The target is a bacterial PhzF family phenazine biosynthesis protein.

Target sequence: MYRTATIRIVKISREGDRILMDFPSWKPERTSDYPAQLQEALGIKEIVGVYSSRDLLVELNNEDEVKLADPDFTLLKKLGHKVIITAPGKEVDFVSRFFAPTYGVDEDPVTGSAHSQLIPFWSGKLHKTSMVAKQLSRRGGQLWVEQKGERVQMGGQCVFYMKGEIFL

Starting minibinder: RLTVAERIREIARQNGLDPKDLFAAIVRRGRRVTFEVIKPKDELRESLQRAALAGEPESEPIESDDEIPEGEEYLISLD

In silico complex, binder last:
Amino acid sequence: MYRTATIRIVKISREGDRILMDFPSWKPERTSDYPAQLQEALGIKEIVGVYSSRDLLVELNNEDEVKLADPDFTLLKKLGHKVIITAPGKEVDFVSRFFAPTYGVDEDPVTGSAHSQLIPFWSGKLHKTSMVAKQLSRRGGQLWVEQKGERVQMGGQCVFYMKGEIFL
Amino acid sequence: RLTVAERIREIARQNGLDPKDLFAAIVRRGRRVTFEVIKPKDELRESLQRAALAGEPESEPIESDDEIPEGEEYLISLD
Repeated sequence: MYRTATIRIVKISREGDRILMDFPSWKPERTSDYPAQLQEALGIKEIVGVYSSRDLLVELNNEDEVKLADPDFTLLKKLGHKVIITAPGKEVDFVSRFFAPTYGVDEDPVTGSAHSQLIPFWSGKLHKTSMVAKQLSRRGGQLWVEQKGERVQMGGQCVFYMKGEIFL
Repeated sequence: RLTVAERIREIARQNGLDPKDLFAAIVRRGRRVTFEVIKPKDELRESLQRAALAGEPESEPIESDDEIPEGEEYLISLD
């Protein structure tokens, strides 16, 4: 006996062999309304700027500072924020890491909701709509990202295995 | 009864594929569902897995295959 399982579907589009996801654009605005212990909690030496929309977005000087950040997740959980850290990339337009310890995940993959914030932020800073991004919590890999008005897209290449059809 | 995802998963297994980390890109037209089994590369795979599991804004739960919207392309996880 098999149970019917609820599934989730994700709307996509294609450009060649690239699969694209579409998300809302949530441009972060500069803020001074953040915990005094934020820098300590992130384990970083300098904050270039703090911005917010859904989450806190913390700008660092360069890619190495993002890579070397050493969060105290116990302290960060106490502060009660989801935090993106980001900087210009060495070989890509920008890099990022994402921390959400208050929701049961200390360091999470950079998600669509994080890119909803990152893409408009960097699009404005770099004066570019199409960019290459990389999250540093993972080895290798890159994402194509694009600011498209009130929406953003992110995507990448896929390996094809097989094609078929079924009837409902 | 088996869902579209379960049916495609079984087809993939019958063709020697391990469904882990695989997705189906599907398009529904009437009763016909065409699909393509793919593996996203790099960070895209993790983002799609999160969207498919965690309910990101562009992810929609369905309780029946009849809820698959006509004509648009969607990914479903085969994992």

Every structure and every verdict on binding here is computed, and none has been measured.

The first variant, E72S, ranks about level with the starting design. In a binder loop, E72 packs against the target's K11 and forms a salt bridge with it, while the short, neutral serine hardly reaches that lysine. The charge pair appears dispensable, and the starting design remains the incumbent.

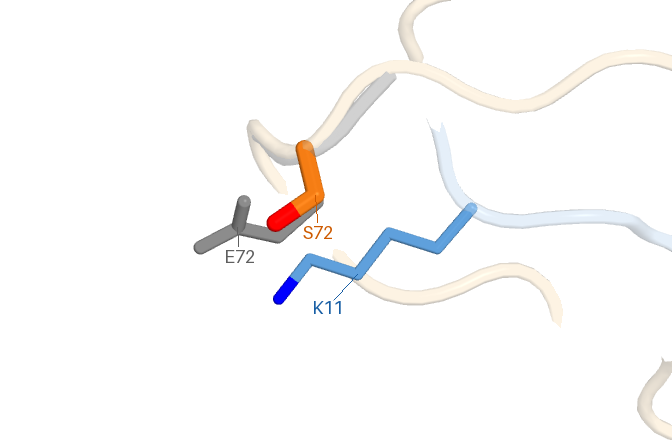
E72S beside the target's K11, with the old side chain in gray, the new one in orange and target residues in blue. Only one of the repeated predictions is pictured each time, with dashes for its possible hydrogen bonds; the text follows the consensus of the predictions, so the two can differ.

V33G leaves the ranking essentially unchanged. V33, on the binder's second strand, rests against the target's I166 and L168 and makes a backbone hydrogen bond with I166. Glycine gives up the packing but keeps the bond, which needs no side chain. The binder's V4 now reaches L168, which may help offset the loss.

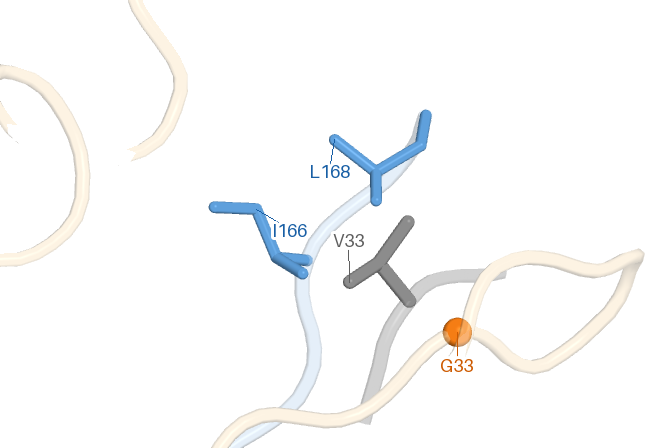
V33G with the target's I166 and L168.

With L75F, the design again scores about the same. Leucine on the binder's third strand touches the target's I12, and phenylalanine extends that contact to I19 and M21 while keeping the backbone hydrogen bond to V10. This hydrophobic patch has room for a ring, but covering more of it brings no clear gain, so the mutation is not kept.

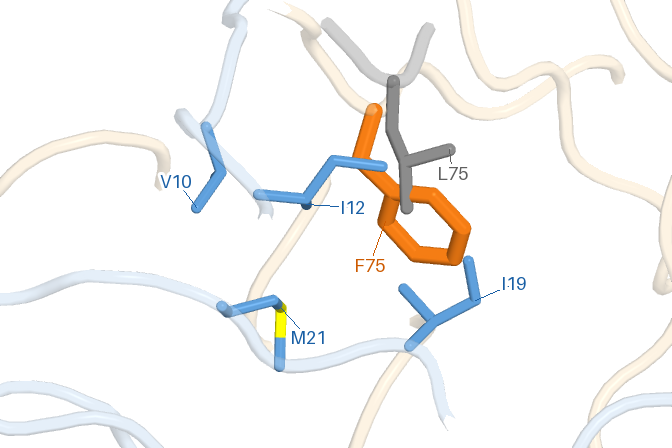
L75F among the target's V10, I12, I19 and M21.

E63M makes no real difference to the rank. The glutamate, in a binder loop, only grazes the target's T6, whereas methionine settles against it. A small added contact on a target loop seems to count for little.

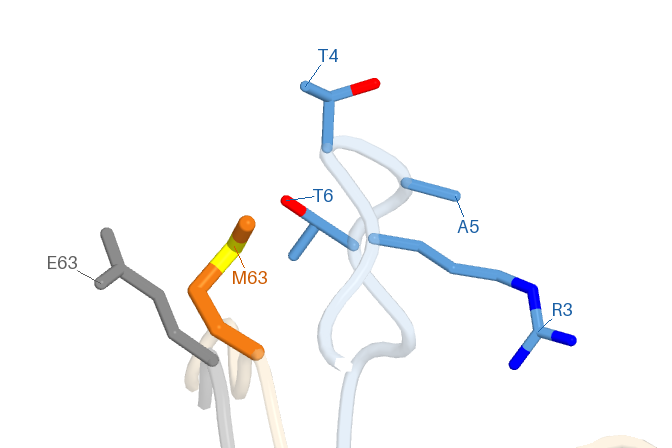
E63M near the target's R3, T4, A5 and T6.

Next comes R7H, which scores on a par with the incumbent. From the binder's first helix, R7 lies against the target's I166 and hydrogen bonds to the backbone of F167. The shorter histidine keeps the packing and loses the bond, suggesting that the design can manage without it.

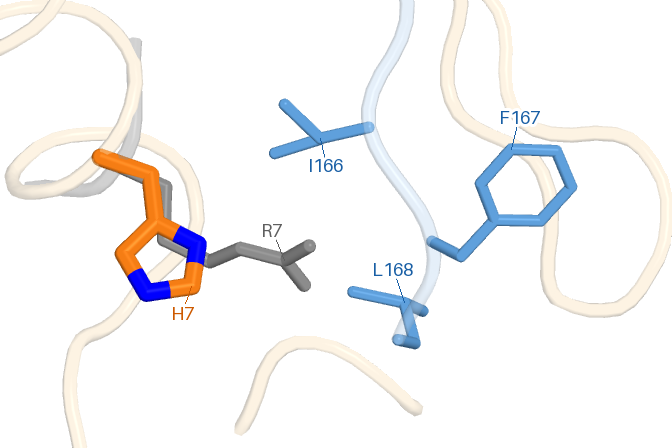
R7H alongside the target's I166, F167 and L168.

R32M is expected to bind about as well as the incumbent. R32, on the binder's second strand, packs against the target's E165 and F167 and forms a salt bridge with E165. Methionine is also long and flexible, and it preserves the packing without the charge. As at position 72, a salt bridge goes at no evident cost.

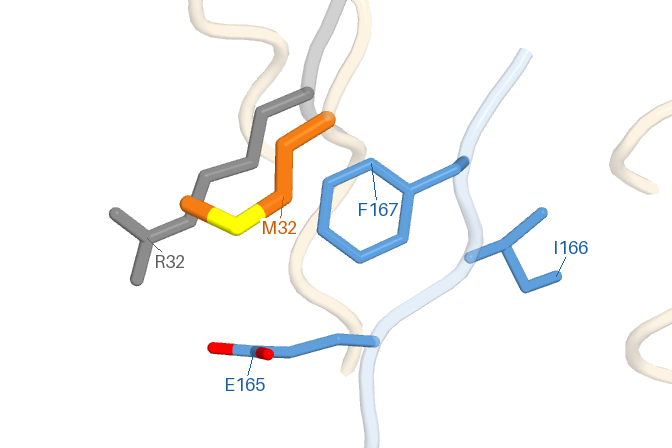
R32M with the target's E165, I166 and F167.

R7Y ranks neither above nor below the incumbent to any clear degree. Tyrosine loses the arginine's hydrogen bond to the backbone of the target's F167 and makes only glancing contact with I166. Together with the histidine result, this suggests that binder position 7 is permissive. The starting design is still the incumbent.

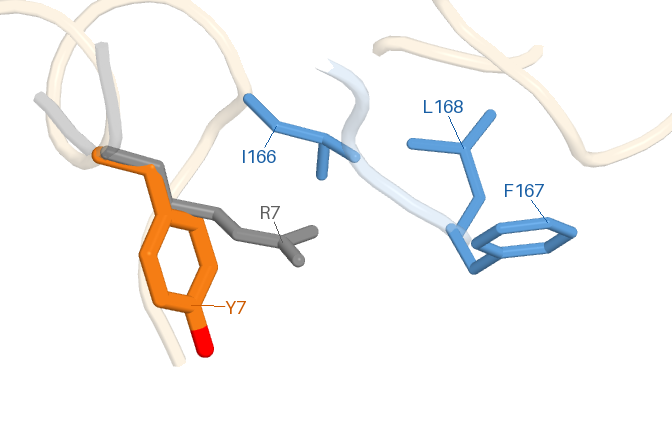
R7Y near the target's I166, F167 and L168.

L22R ranks higher than the incumbent. Leucine on the binder's first strand packs against the target's Y161, and arginine keeps that contact while adding a hydrogen bond to it. Tyrosine offers both a flat ring and a polar hydroxyl, so it plausibly suits a side chain with a greasy stem and a polar tip. The binder's second helix also changes its contacts, with S47 meeting the target's M21 and G112 and A51 meeting F23, so the gain may not all be local. The L22R design becomes the incumbent.

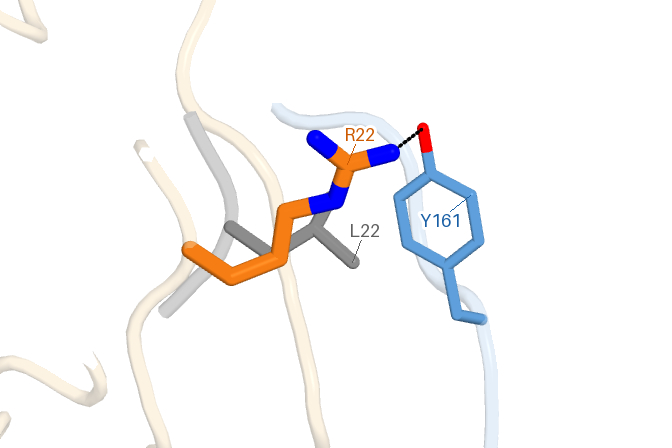
L22R against the target's Y161.

E56V is expected to be a weaker binder than this new incumbent. Here the binder's loop residue E56 forms a salt bridge with the target's R54, and it both touches and hydrogen bonds to S113. Valine can make neither polar interaction and merely brushes the target's R8. Losing those anchors is the likely cost, though the bond from the binder's R22 to the target's Y161 also disappears.

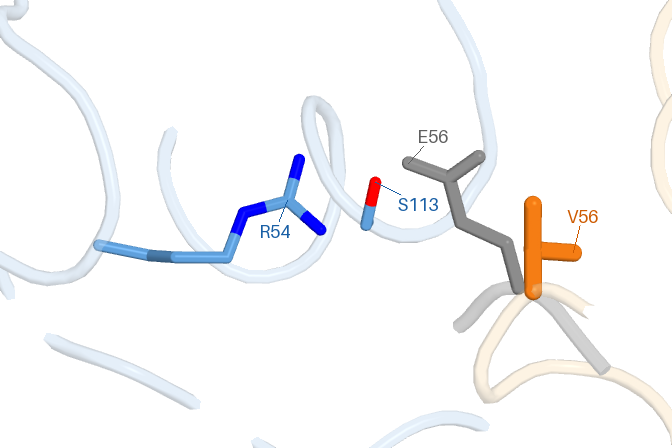
E56V with the target's R54 and S113.

A25V scores about even with the incumbent. Alanine on the binder's first strand falls just short of real contact with the target's I12 and R14, and the larger valine closes the gap to I12. Meanwhile the binder's E73 stops packing on the target's R14, so one small contact may simply replace another.

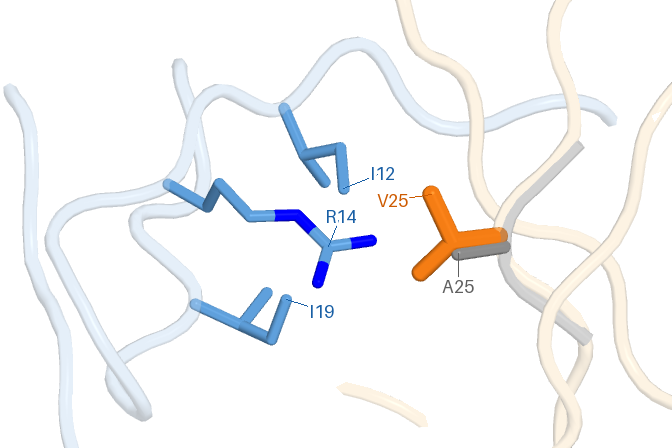
A25V facing the target's I12, R14 and I19.

F35E ranks far lower. F35 sits in the binder's second strand, where it makes a backbone hydrogen bond with the target's G164 and packs over G164 and E165. Glutamate keeps the bond but loses the packing. Glycine has no side chain and leaves a flat surface that a ring can cover well, so the drop probably reflects the loss of that cover, perhaps worsened by placing an acid near E165.

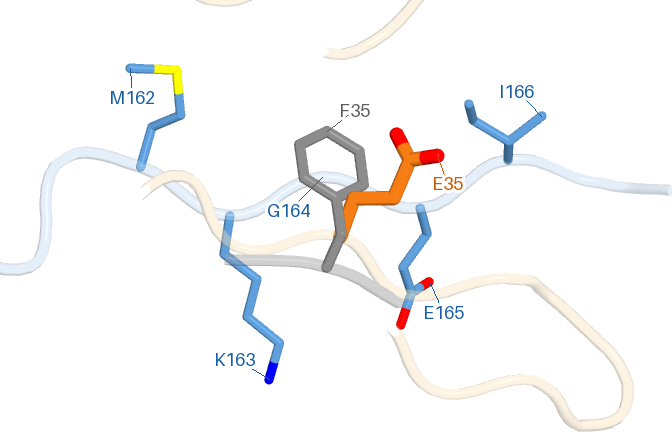
F35E beside the target strand running from M162 to I166.

E56Y scores below the incumbent. Tyrosine finds a hydrogen bond to the target's D108, but gives up the glutamate's interactions with R54 and S113. The binder's second helix also loses contacts with the target's V10, M21 and F23. As with valine, the missing carboxylate is a plausible cause, and a bond to a different partner does not appear to make up for it.

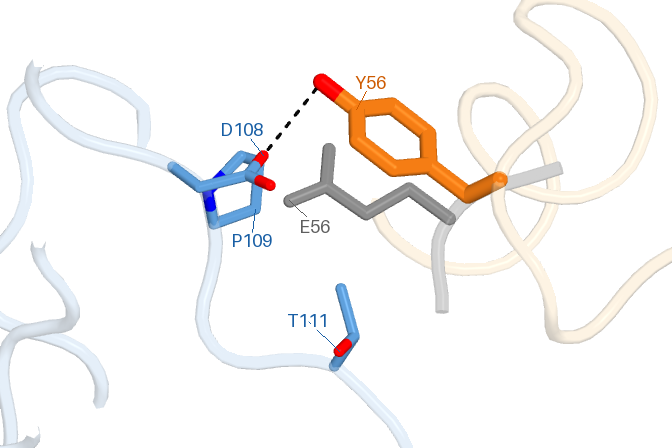
E56Y near the target's D108, P109 and T111, with the old binder laid onto the new pose.

For E72R, the prediction is weaker binding. The binder's salt bridge to the target's K11 gives way to an arginine that packs against the lysine, bringing positive charges together. Serine was tolerated here in the starting design, so repulsion is a likelier explanation than the loss of the bridge alone.

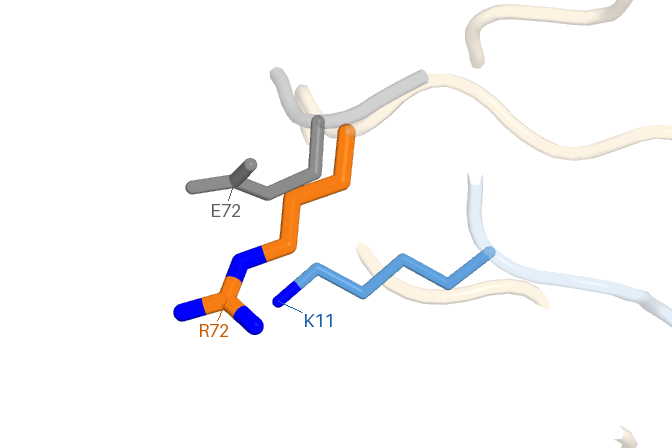
E72R next to the target's K11.

P57R also ranks lower. In the incumbent, this binder loop proline nestles among the target's F23, P24, W26, G112 and S113, whereas arginine touches only W26. Proline's compact ring fits well against aromatic side chains and stiffens the loop that carries it. A long, charged, flexible residue probably sacrifices both advantages.

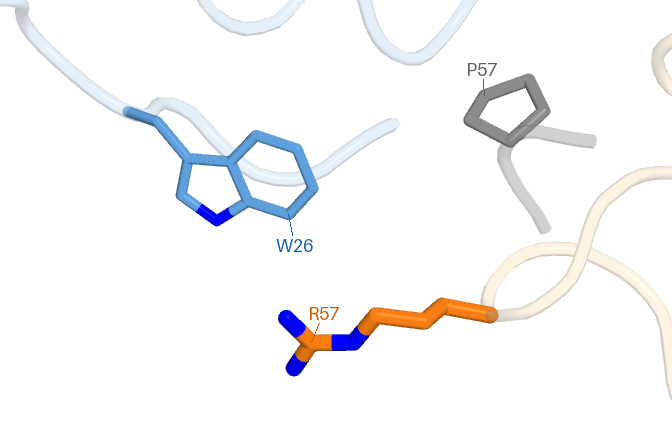
P57R with the target's W26, the old binder laid onto the new pose.

R28E scores far below the incumbent. Arginine and glutamate at this spot on the binder's first strand both pack against the target's L168, so the local contacts do not explain the drop. L168 ends the target chain as modelled, and one possibility is that its terminal carboxylate disfavors a nearby acid. The binder also loses more distant contacts with the target's Y161, L143 and M21, hinting at a wider disturbance.

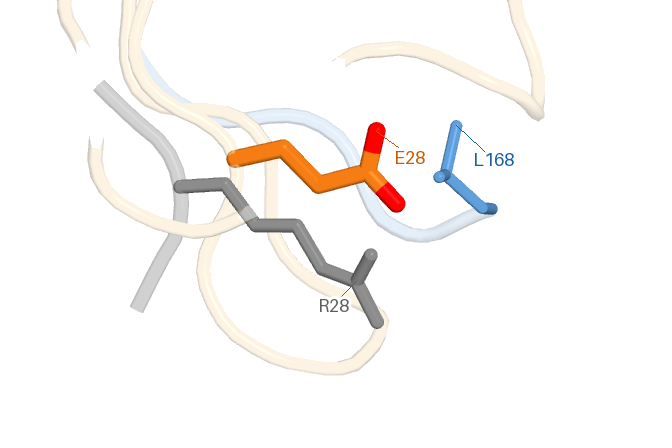
R28E against the target's L168.

E56G is predicted to bind more weakly. With no side chain, the binder position loses its hold on the target's R54 and S113 and scarcely touches R8. Branched, aromatic and minimal replacements have now all fallen short, which points to the glutamate's polar interactions, more than its size, as what matters in this pose.

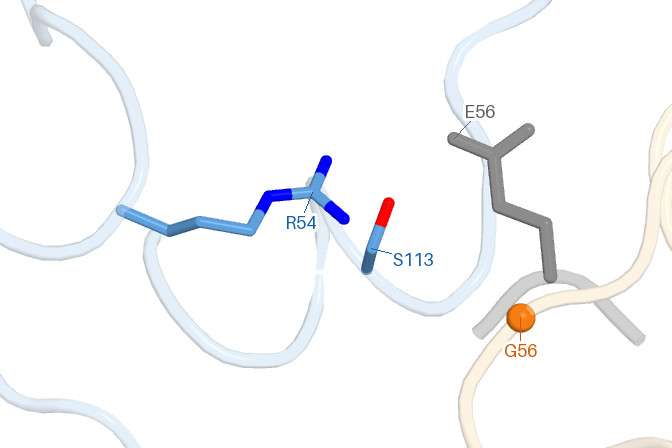
E56G with the target's R54 and S113.

R45T scores above the incumbent. R45, in the binder's second helix, has no consistent contact with the target, while threonine packs against G156. Its neighbors adjust too: the binder's K41 gains contact with the target's C158 and V159, and L44 reaches T111 while leaving G155. A short side chain may let the helix sit more snugly against this glycine-rich strand. The hydrogen bond from the binder's R22 to the target's Y161 is lost, so the higher rank evidently does not depend on it. L22R/R45T is now the incumbent.

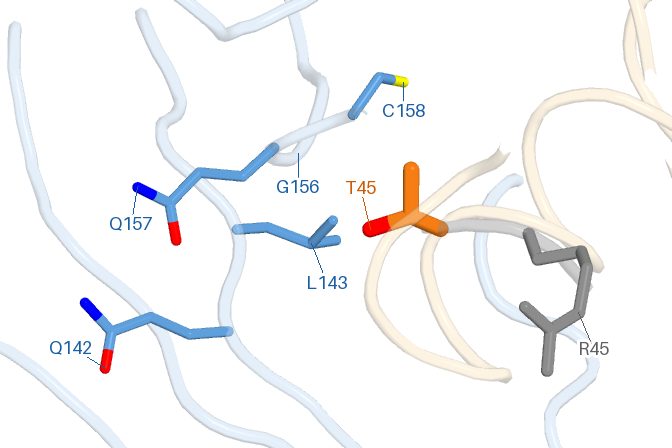
R45T near the target's Q142, L143, G156, Q157 and C158.

S77A leaves the rank about where it is. Neither serine nor alanine at this position on the binder's third strand makes a lasting contact with the target. Some contacts shift elsewhere with no net effect, and the mutation is not carried forward.

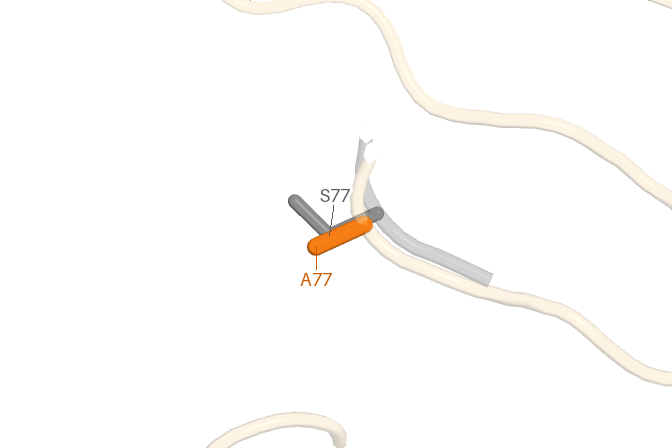
S77A, with no target residue close enough to be drawn.

The best design overall is L22R/R45T, which ranks far above the starting design and has a confidently predicted interface.

Final sequence: RLTVAERIREIARQNGLDPKDRFAAIVRRGRRVTFEVIKPKDELTESLQRAALAGEPESEPIESDDEIPEGEEYLISLD

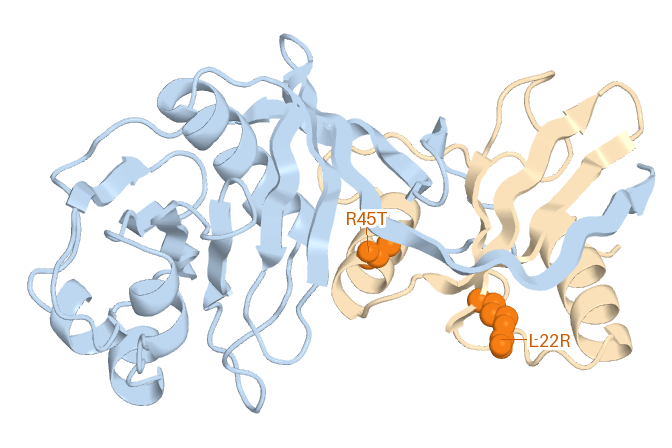
The final complex, with the target in pale blue, the binder in pale orange and the side chains at L22R and R45T as orange spheres.

For this target, the predictions favor a binder that pairs with exposed strand edges. Binder residues 31 to 41 make backbone hydrogen bonds along the target's Q157 to L168, while binder residues 62, 73 and 75 bond to the target's I9, I12 and V10. Between these segments, the binder's second helix supplies hydrophobic side chains, with L44 against the target's T111 and L143, and L48 and A52 against M21 and F23, though these binder positions were not varied.

Among the side chains tested, the models prefer an aromatic ring at binder position 35 over the target's G164, and proline at 57 against F23, P24 and W26. They also favor arginine at binder position 22 beside the target's Y161, a short threonine at 45 against G156, and arginine over glutamate at 28 near L168. Glutamate at binder position 56 outranks every replacement tried, although its contacts with the target's R54 and S113 belong to the pose before R45T and do not persist in the final model.

The predictions argue against an acid at binder position 28 or 35, arginine in place of P57, and a positive charge at 72 facing the target's K11. Binder positions 7, 32 and 33 tolerate the changes tried, and extra hydrophobic contact at 25, 63 or 75 brings no clear predicted benefit.